Q: What surface of the target does this nanobody cover?

A: It covers a mostly helical face of an integrating conjugative element protein, along with adjoining loops. None of these binders has been made or assayed, so structures and binding effects alike are predictions.

Q: Here are the sequences, each numbered sequentially rather than by an antibody scheme.

Target: MKRILGLIVFVSFQSIGADIYSIDVFVNHEQASRVKNCHDNCQIYDLDSTEVLLNSFFGELSSDIDEAYSVVEKKLNLPEWKTHEAQIIEAQKTITKAFYLGVKKYPAIVINEKNVIYGITDVARAVNDFMSNEDNR

Starting nanobody: EVQLVESGGGLVQPGGSLRLSCAASSFLVFLFPMSWVRQAPGKGLEWIGDIDIDGVTDYNPSLKSLVTISRDNSKNTLYLQMNSLRAEDTATYYCARLNFHLSDISFWGQGTTVTVSS

Computed backbone of the complex, before any changes:
């Protein structure tokens, strides 16, 4: 038994479960501190970040379009706009990604860009739930 | 309150073209990710594409050769140009300001209906 070396290696390698290549965690600002076990291949997205960044740079804009445009146009000429623009663009990708992945509420954990689990912020629990469903396929 | 109004829908023959408009009030469209989506009768929502703050567009690969998203910031209006239309493009078309802030509902227009028929 101990002298059959080639068989042990092949059997052990085949026991690896389903591959996880991406984990995307969508939260609001308060929930971000409650995310646990987000390690390799895991990203945390704060869905409040676009509005926070816009309010931070432009302030609270009027619902009157002409007034809002006047304020925005002046601030777009400020030298610090380019730094803020880059931050806002990155934050907007968070919202677009959530929509593209079919995320409808938060907190949400998306595994491999298609398995959405709601209502938890512990990635280990989401991974366990995902692995159980893959075993029952 | 945020309002989006789609227009420009109607009856068009196969192979035809149509430009849809989305007029926004109470907010500046170029400060938000704006999207076009559609829903064919009896089907789910289908994402068409997005435009971001710097004007970069991204499209559903199955529609990319048929559609172009643009905007006119001076008119606070978003556009969807559609070409080479087919019967399967018959749907209600919506523009949307995607927003997950405190709500599960993004800002959404009432839609404009496109019918592609001989």
């Amino acid at each position: 038994m101990k002298r059959i070396l080639g068989l042990i290696v092949f059997v052990s390698f085949q026991s690896i479960g389903a591959d996880i290549y991406s984990i995307d965690v969508f939260v609001n600002h308060e929930q971000a501190s409650r995310v646990k076990n987000c390690h390799d291949n895991c990203q945390i997205y704060d869905l409040d970040s676009t509005e926070v960044l816009l309010n931070s740079f432009f302030g609270e804009l009027s619902s009157d379009i002409d007034e809002a445009y006047s304020v925005v146009e002046k601030k777009l000429n400020l030298p610090e706009w380019k730094t803020h623009e880059a931050q806002i663009i990155e934050a907007q990708k968070t919202i677009t990604k959530a929509f593209y992945l079919g995320v409808k509420k938060y907190p949400a954990i998306v595994i491999n860009e298609k398995n959405v689990i709601y209502g938890i912020t512990d990635v280990a629990r989401a991974v366990n739930d995902f692995m159980s469903n893959e075993d029952n396929r | 309150e945020v309002q989006l109004v789609e227009s420009g829908g109607g009856l068009v023959q196969p192979g035809g073209s149509l430009r849809l408009s989305c007029a926004a009030s109470s907010f500046l469209v170029f400060l938000f990710p704006m999207s076009w989506v559609r829903q064919a009768p009896g089907k789910g929502l289908e994402w068409i594409g997005d435009i971001d703050i710097d004007g970069v567009t991204d499209y559903n690969p199955s529609l990319k050769s048929l559609v172009t998203i643009s905007r006119d910031n001076s008119k606070n209006t978003l556009y969807l140009q559609m070409n080479s239309l087919r019967a399967e493009d018959t749907a209600t078309y919506y523009c949307a300001r995607l927003n997950f802030h405190l709500s599960d509902i993004s800002f959404w227009g009432q839609g404009t209906t496109v019918t592609v028929s001989s």

What does Asp58→Ile in the binder's CDR2 do?

A: Computed binding goes down. Asp58 has no steady contact with the target, and the variant cannot be placed reliably, so contacts don't explain the drop.

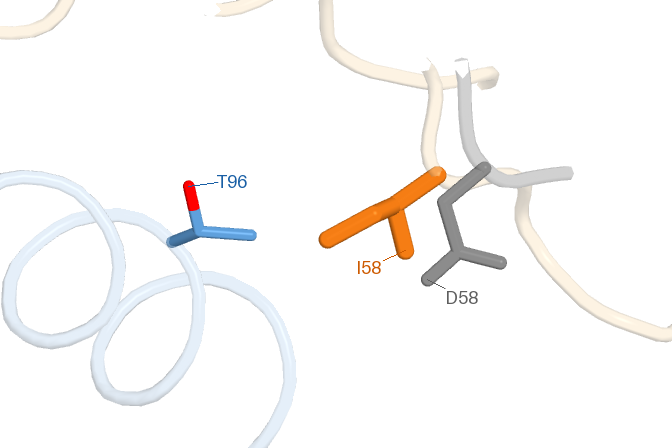
Asp58→Ile near target Thr96, with the old side chain gray, the new one orange and target residues blue. The close-ups each come from a single predicted structure, whose polar contacts are dashed; only those that persist from model to model count as bonds in the text.

Q: And Pro33→Tyr in CDR1?

A: Predicted binding is about the same. Proline rests against target Gln92, and tyrosine also reaches Lys93 and Thr96. Losses elsewhere may offset this: binder Ile53 gives up its backbone hydrogen bond to Gln92, and binder Asp54 leaves target Ile89.

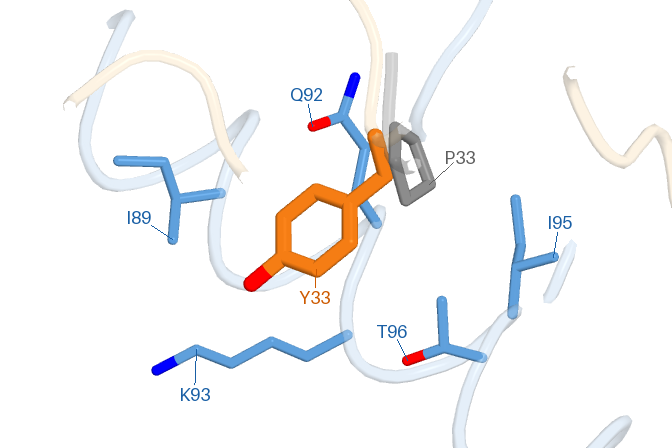
Pro33→Tyr with target Gln92, Lys93 and Thr96.

Q: What about Ile53→Arg in CDR2 with Phe100→Ile in CDR3?

A: The pair is computed to be strongly unfavorable. Ile53 ordinarily lies against target Trp81, Ile89 and Gln92, and Phe100 against Leu47, Ala98, Val103 and Tyr106. A charge may suit the first, largely nonpolar patch poorly, but no dependable structure emerges and neither substitution can be blamed alone.

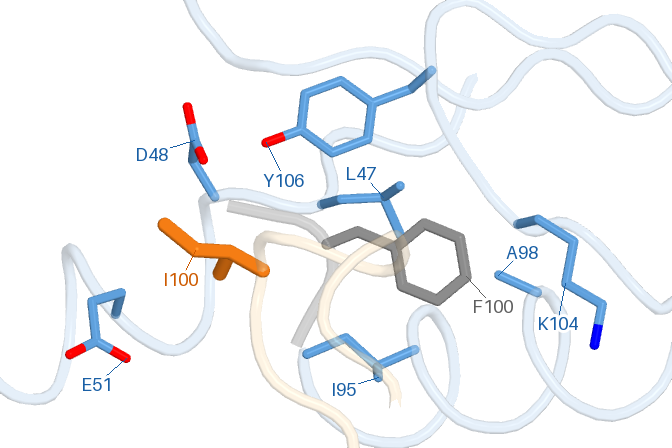
Phe100→Ile with target Leu47, Ala98 and Tyr106.

Q: How does His101→Pro in CDR3 fare?

A: Computed binding holds level. Histidine hydrogen-bonds to target Asp48 and Glu51, whereas proline leans on Tyr106. Binder Ile53 and Phe100 gain target Glu85 and Lys105 respectively, but Ile53 loses its backbone hydrogen bond, suggesting an even trade.

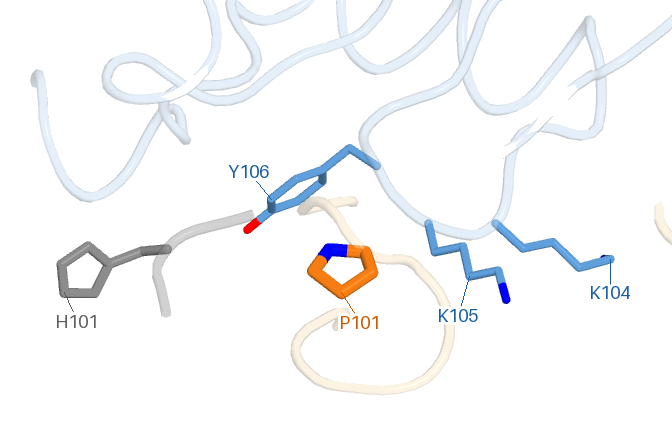
His101→Pro near target Lys105 and Tyr106, with the old binder laid onto the new pose.

Q: What happens with Leu28→Met in CDR1 plus His101→Tyr?

A: Together they lower computed binding. Leu28 nestles among target Ile65, Ala68, Tyr69 and Val72, while His101 supplies those hydrogen bonds. Either site could suffer, but the variant's placement is too uncertain to tell.

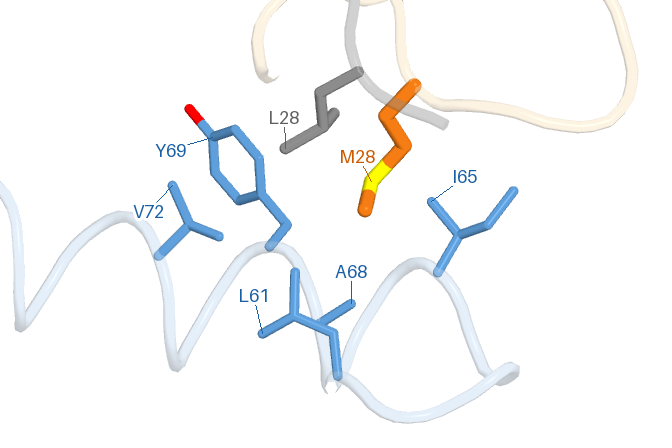
Leu28→Met with target Ile65, Ala68, Tyr69 and Val72.

Q: And Phe32→Tyr in CDR1?

A: The prediction hardly moves. Both rings touch target Leu54, and the added hydroxyl finds no partner. The starting sequence remains the working design.

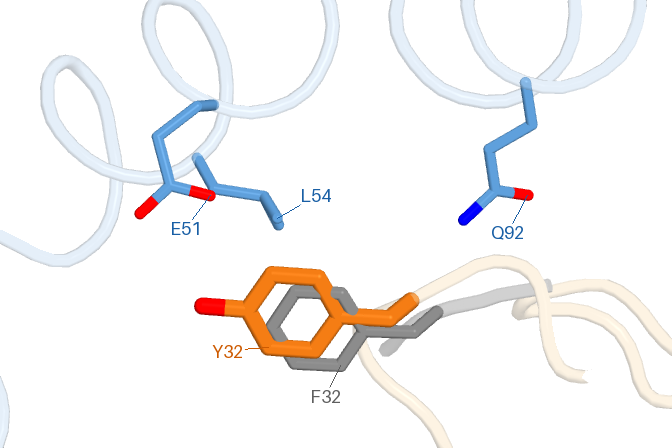
Phe32→Tyr beside target Leu54.

Q: What does a trial of Pro33→Leu with Asp58→Ile give?

A: Computed binding goes up sharply, and both enter the working design. Leu33 keeps target Gln92 and adds Ile95, while Ile58 meets target Thr96 and Tyr100. Binder Phe30 shifts from target Tyr69 to Leu76, binder Asp52 and Pro61 gain Gln92 and Tyr100 respectively, and binder Val37 loses Phe99.

Both new side chains plausibly bury nonpolar surface. Since Ile58 alone is computed to be unfavorable, Leu33 evidently matters alongside it, though whether leucine would suffice by itself is unknown.

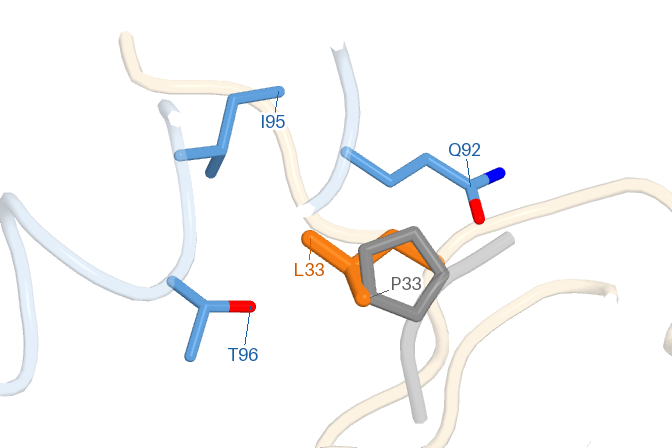
Pro33→Leu with target Gln92, Ile95 and Thr96.

Q: What about Val56→Asp in CDR2?

A: It is computed to be favorable and is carried forward. Valine has no lasting contact, but aspartate forms a salt bridge with target Lys93, and binder Asp52 gains one too. Flanking the positive lysine with carboxylates probably accounts for the gain.

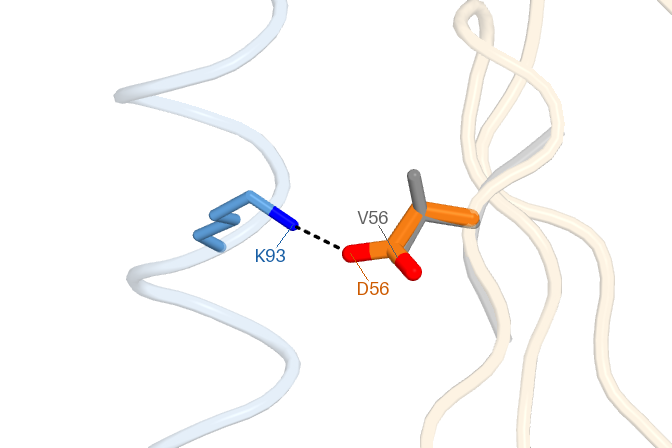
Val56→Asp beside target Lys93.

Q: How do Leu28→Val and Phe100→Pro fare together?

A: Computed binding falls. The shorter valine keeps target Ala68 and Tyr69 but loses Ile65 and Val72. Phe100 rests only on target Leu47 in this working design, and proline adds Ile95. Binder Asn73 and Asn76 gain hydrogen bonds to Tyr69, while binder Trp47 and Asp50 lose packing against Thr96, and Asp52 against Gln92. The binder may be shifting, and either substitution could be responsible.

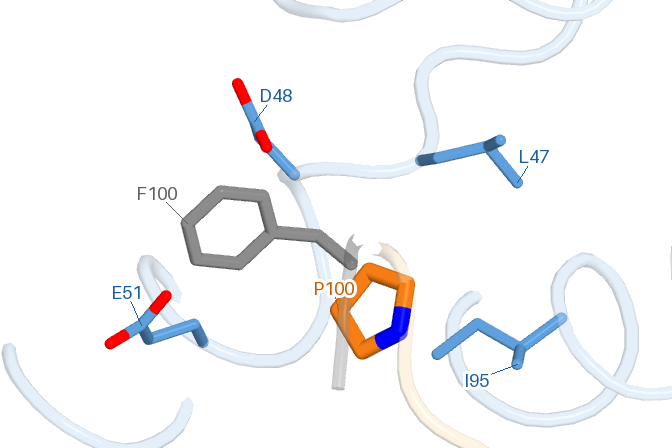
Phe100→Pro with target Leu47 and Ile95.

Q: And Asp50→Arg in CDR2?

A: This is computed to be unfavorable. Arginine preserves aspartate's hydrogen bond and packing with target Thr96, but both salt bridges to Lys93 vanish, as does binder Trp47's contact with Thr96. A long, positive side chain probably disturbs the charge pairing around the lysine.

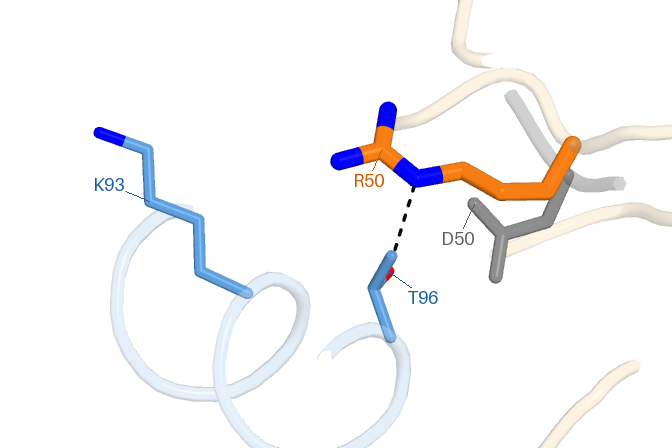
Asp50→Arg with target Lys93 and Thr96.

Q: What does Asp54→Ile do in the same loop?

A: It leaves computed binding about where it is. Aspartate touches target Ile89 but sits near the likewise negative Glu85, and isoleucine contacts both without that repulsion. Any relief may be cancelled by losing the Lys93 salt bridges and binder Ile53's contact with Ile89. Asp54 stays.

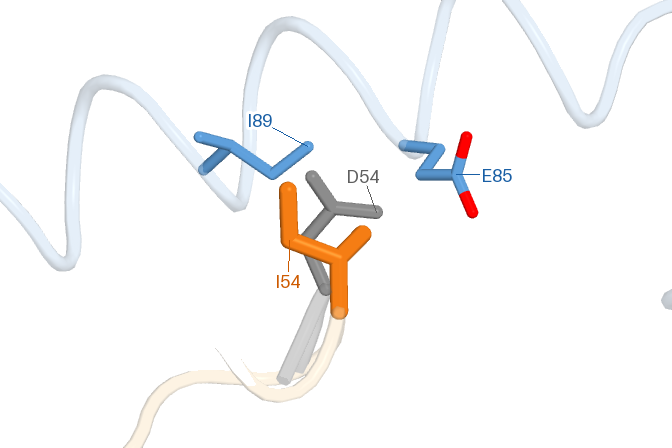
Asp54→Ile with target Glu85 and Ile89.

Q: What if Phe32→Tyr accompanies Phe100→Pro?

A: Computed binding goes down. Tyr32 keeps target Leu54, and Pro100 again adds Ile95 to Leu47. Binder Ile53 gains Glu85, but binder Leu33, Trp47 and Asp52 lose Ile95, Thr96 and Gln92 respectively. Proline's rigid backbone is the likelier cause, since Tyr32 alone is neutral, albeit in the starting design.

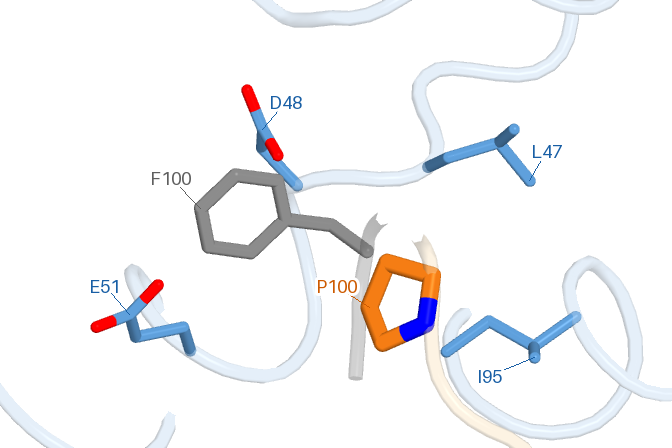
Phe100→Pro with target Leu47, Glu51 and Ile95.

Q: And Phe100→Gly by itself?

A: There is little change in computed binding, and Phe100 stays. Glycine only grazes target Leu47, Ile95 and Tyr106, while binder Leu102 picks up Tyr106. The ring's contact with Leu47 thus seems dispensable, so its loss alone is unlikely to explain the Pro100 results.

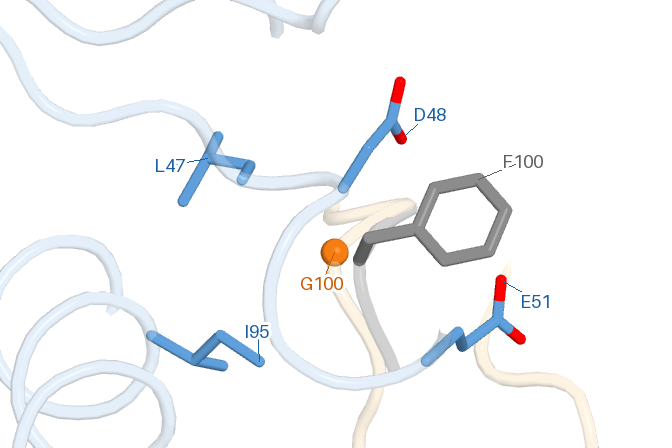
Phe100→Gly with target Leu47 and Ile95.

Q: What does His101→Pro do in the present working design?

A: Here computed binding goes up, and proline is kept. Histidine now packs against and hydrogen-bonds to target Tyr106, and proline retains just the packing. Contacts alone don't explain the gain. Proline may steady the loop, and unlike in the earlier trial, it costs no bonds to Asp48 and Glu51.

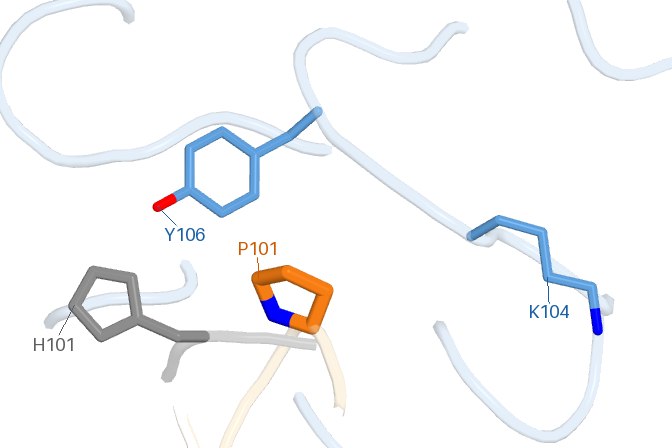
His101→Pro with target Lys104 and Tyr106.

Q: How about Leu31→Phe in CDR1?

A: The substitution is computed to be unfavorable. Phenylalanine keeps leucine's contacts with target Phe58 and Val72 and its backbone hydrogen bond to Gln92, adding Leu76 and Trp81. However, binder Leu28 loses Ala68 and Trp47 loses Thr96, suggesting that the bulkier ring nudges the binder out of place.

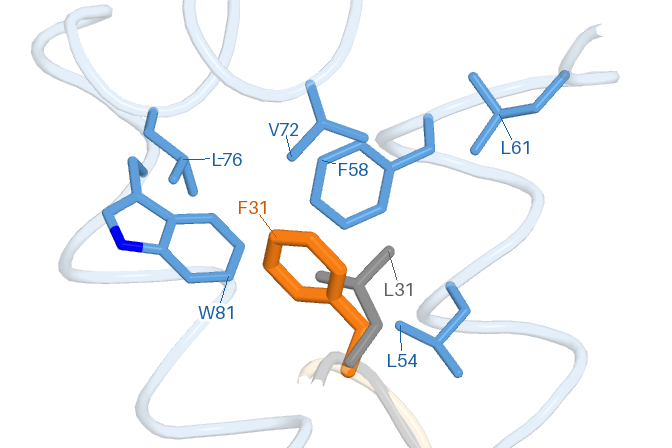
Leu31→Phe with target Phe58, Val72, Leu76 and Trp81.

Q: And Leu33→Tyr?

A: Computed binding drops steeply. Leucine fits against target Gln92 and Ile95, whereas the tyrosine variant has no trustworthy bound arrangement. Tyrosine roughly matches proline in the starting design, so the drop may reflect losing leucine's fit more than any general intolerance of rings.

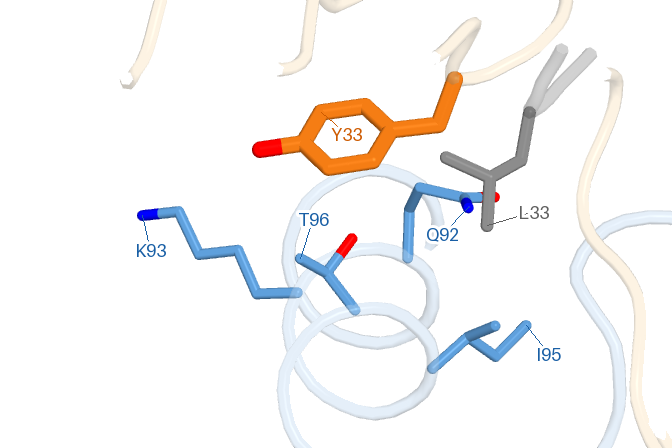
Leu33→Tyr with target Gln92 and Ile95.

Q: Which design ranks best overall?

A: The one carrying Pro33→Leu, Val56→Asp, Asp58→Ile and His101→Pro. Its computed binding is far above the start's, and its interface is confidently modelled.

Its sequence is: EVQLVESGGGLVQPGGSLRLSCAASSFLVFLFLMSWVRQAPGKGLEWIGDIDIDGDTIYNPSLKSLVTISRDNSKNTLYLQMNSLRAEDTATYYCARLNFPLSDISFWGQGTTVTVSS

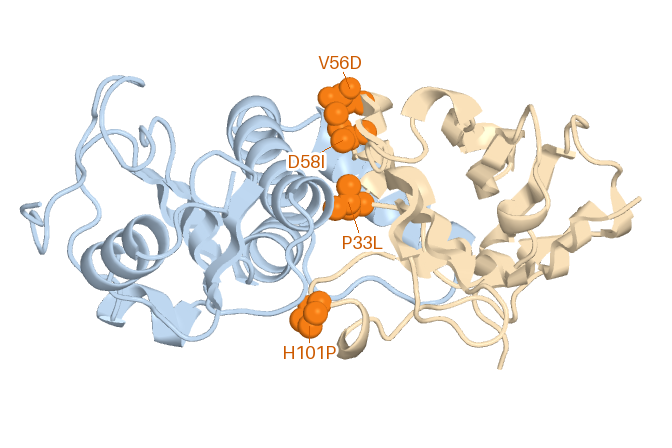
The whole final complex, with the target pale blue, the binder pale orange and side chains that differ from the start as orange spheres.

Q: So what does this target want from a binder?

A: The predictions favor broad, well-fitted nonpolar contact. Binder Leu28 and Leu31 cover the patch around target Val72, Ile53 meets Trp81 and Ile89, and Trp47 and Leu98 share target Phe99. Leucine at binder position 33, paired with isoleucine at 58, extends the packing across target Ile95, Thr96 and Tyr100.

They also favor backbone hydrogen bonds from binder positions 31 and 53 to Gln92, aspartates at 52 and 56 facing Lys93 and, with the other substitutions present, proline at 101 against Tyr106. They argue against arginine at 50, phenylalanine at 31 and tyrosine in place of Leu33. Proline at 100, arginine at 53 and replacements for Leu28 look risky too, though that evidence comes only from paired substitutions.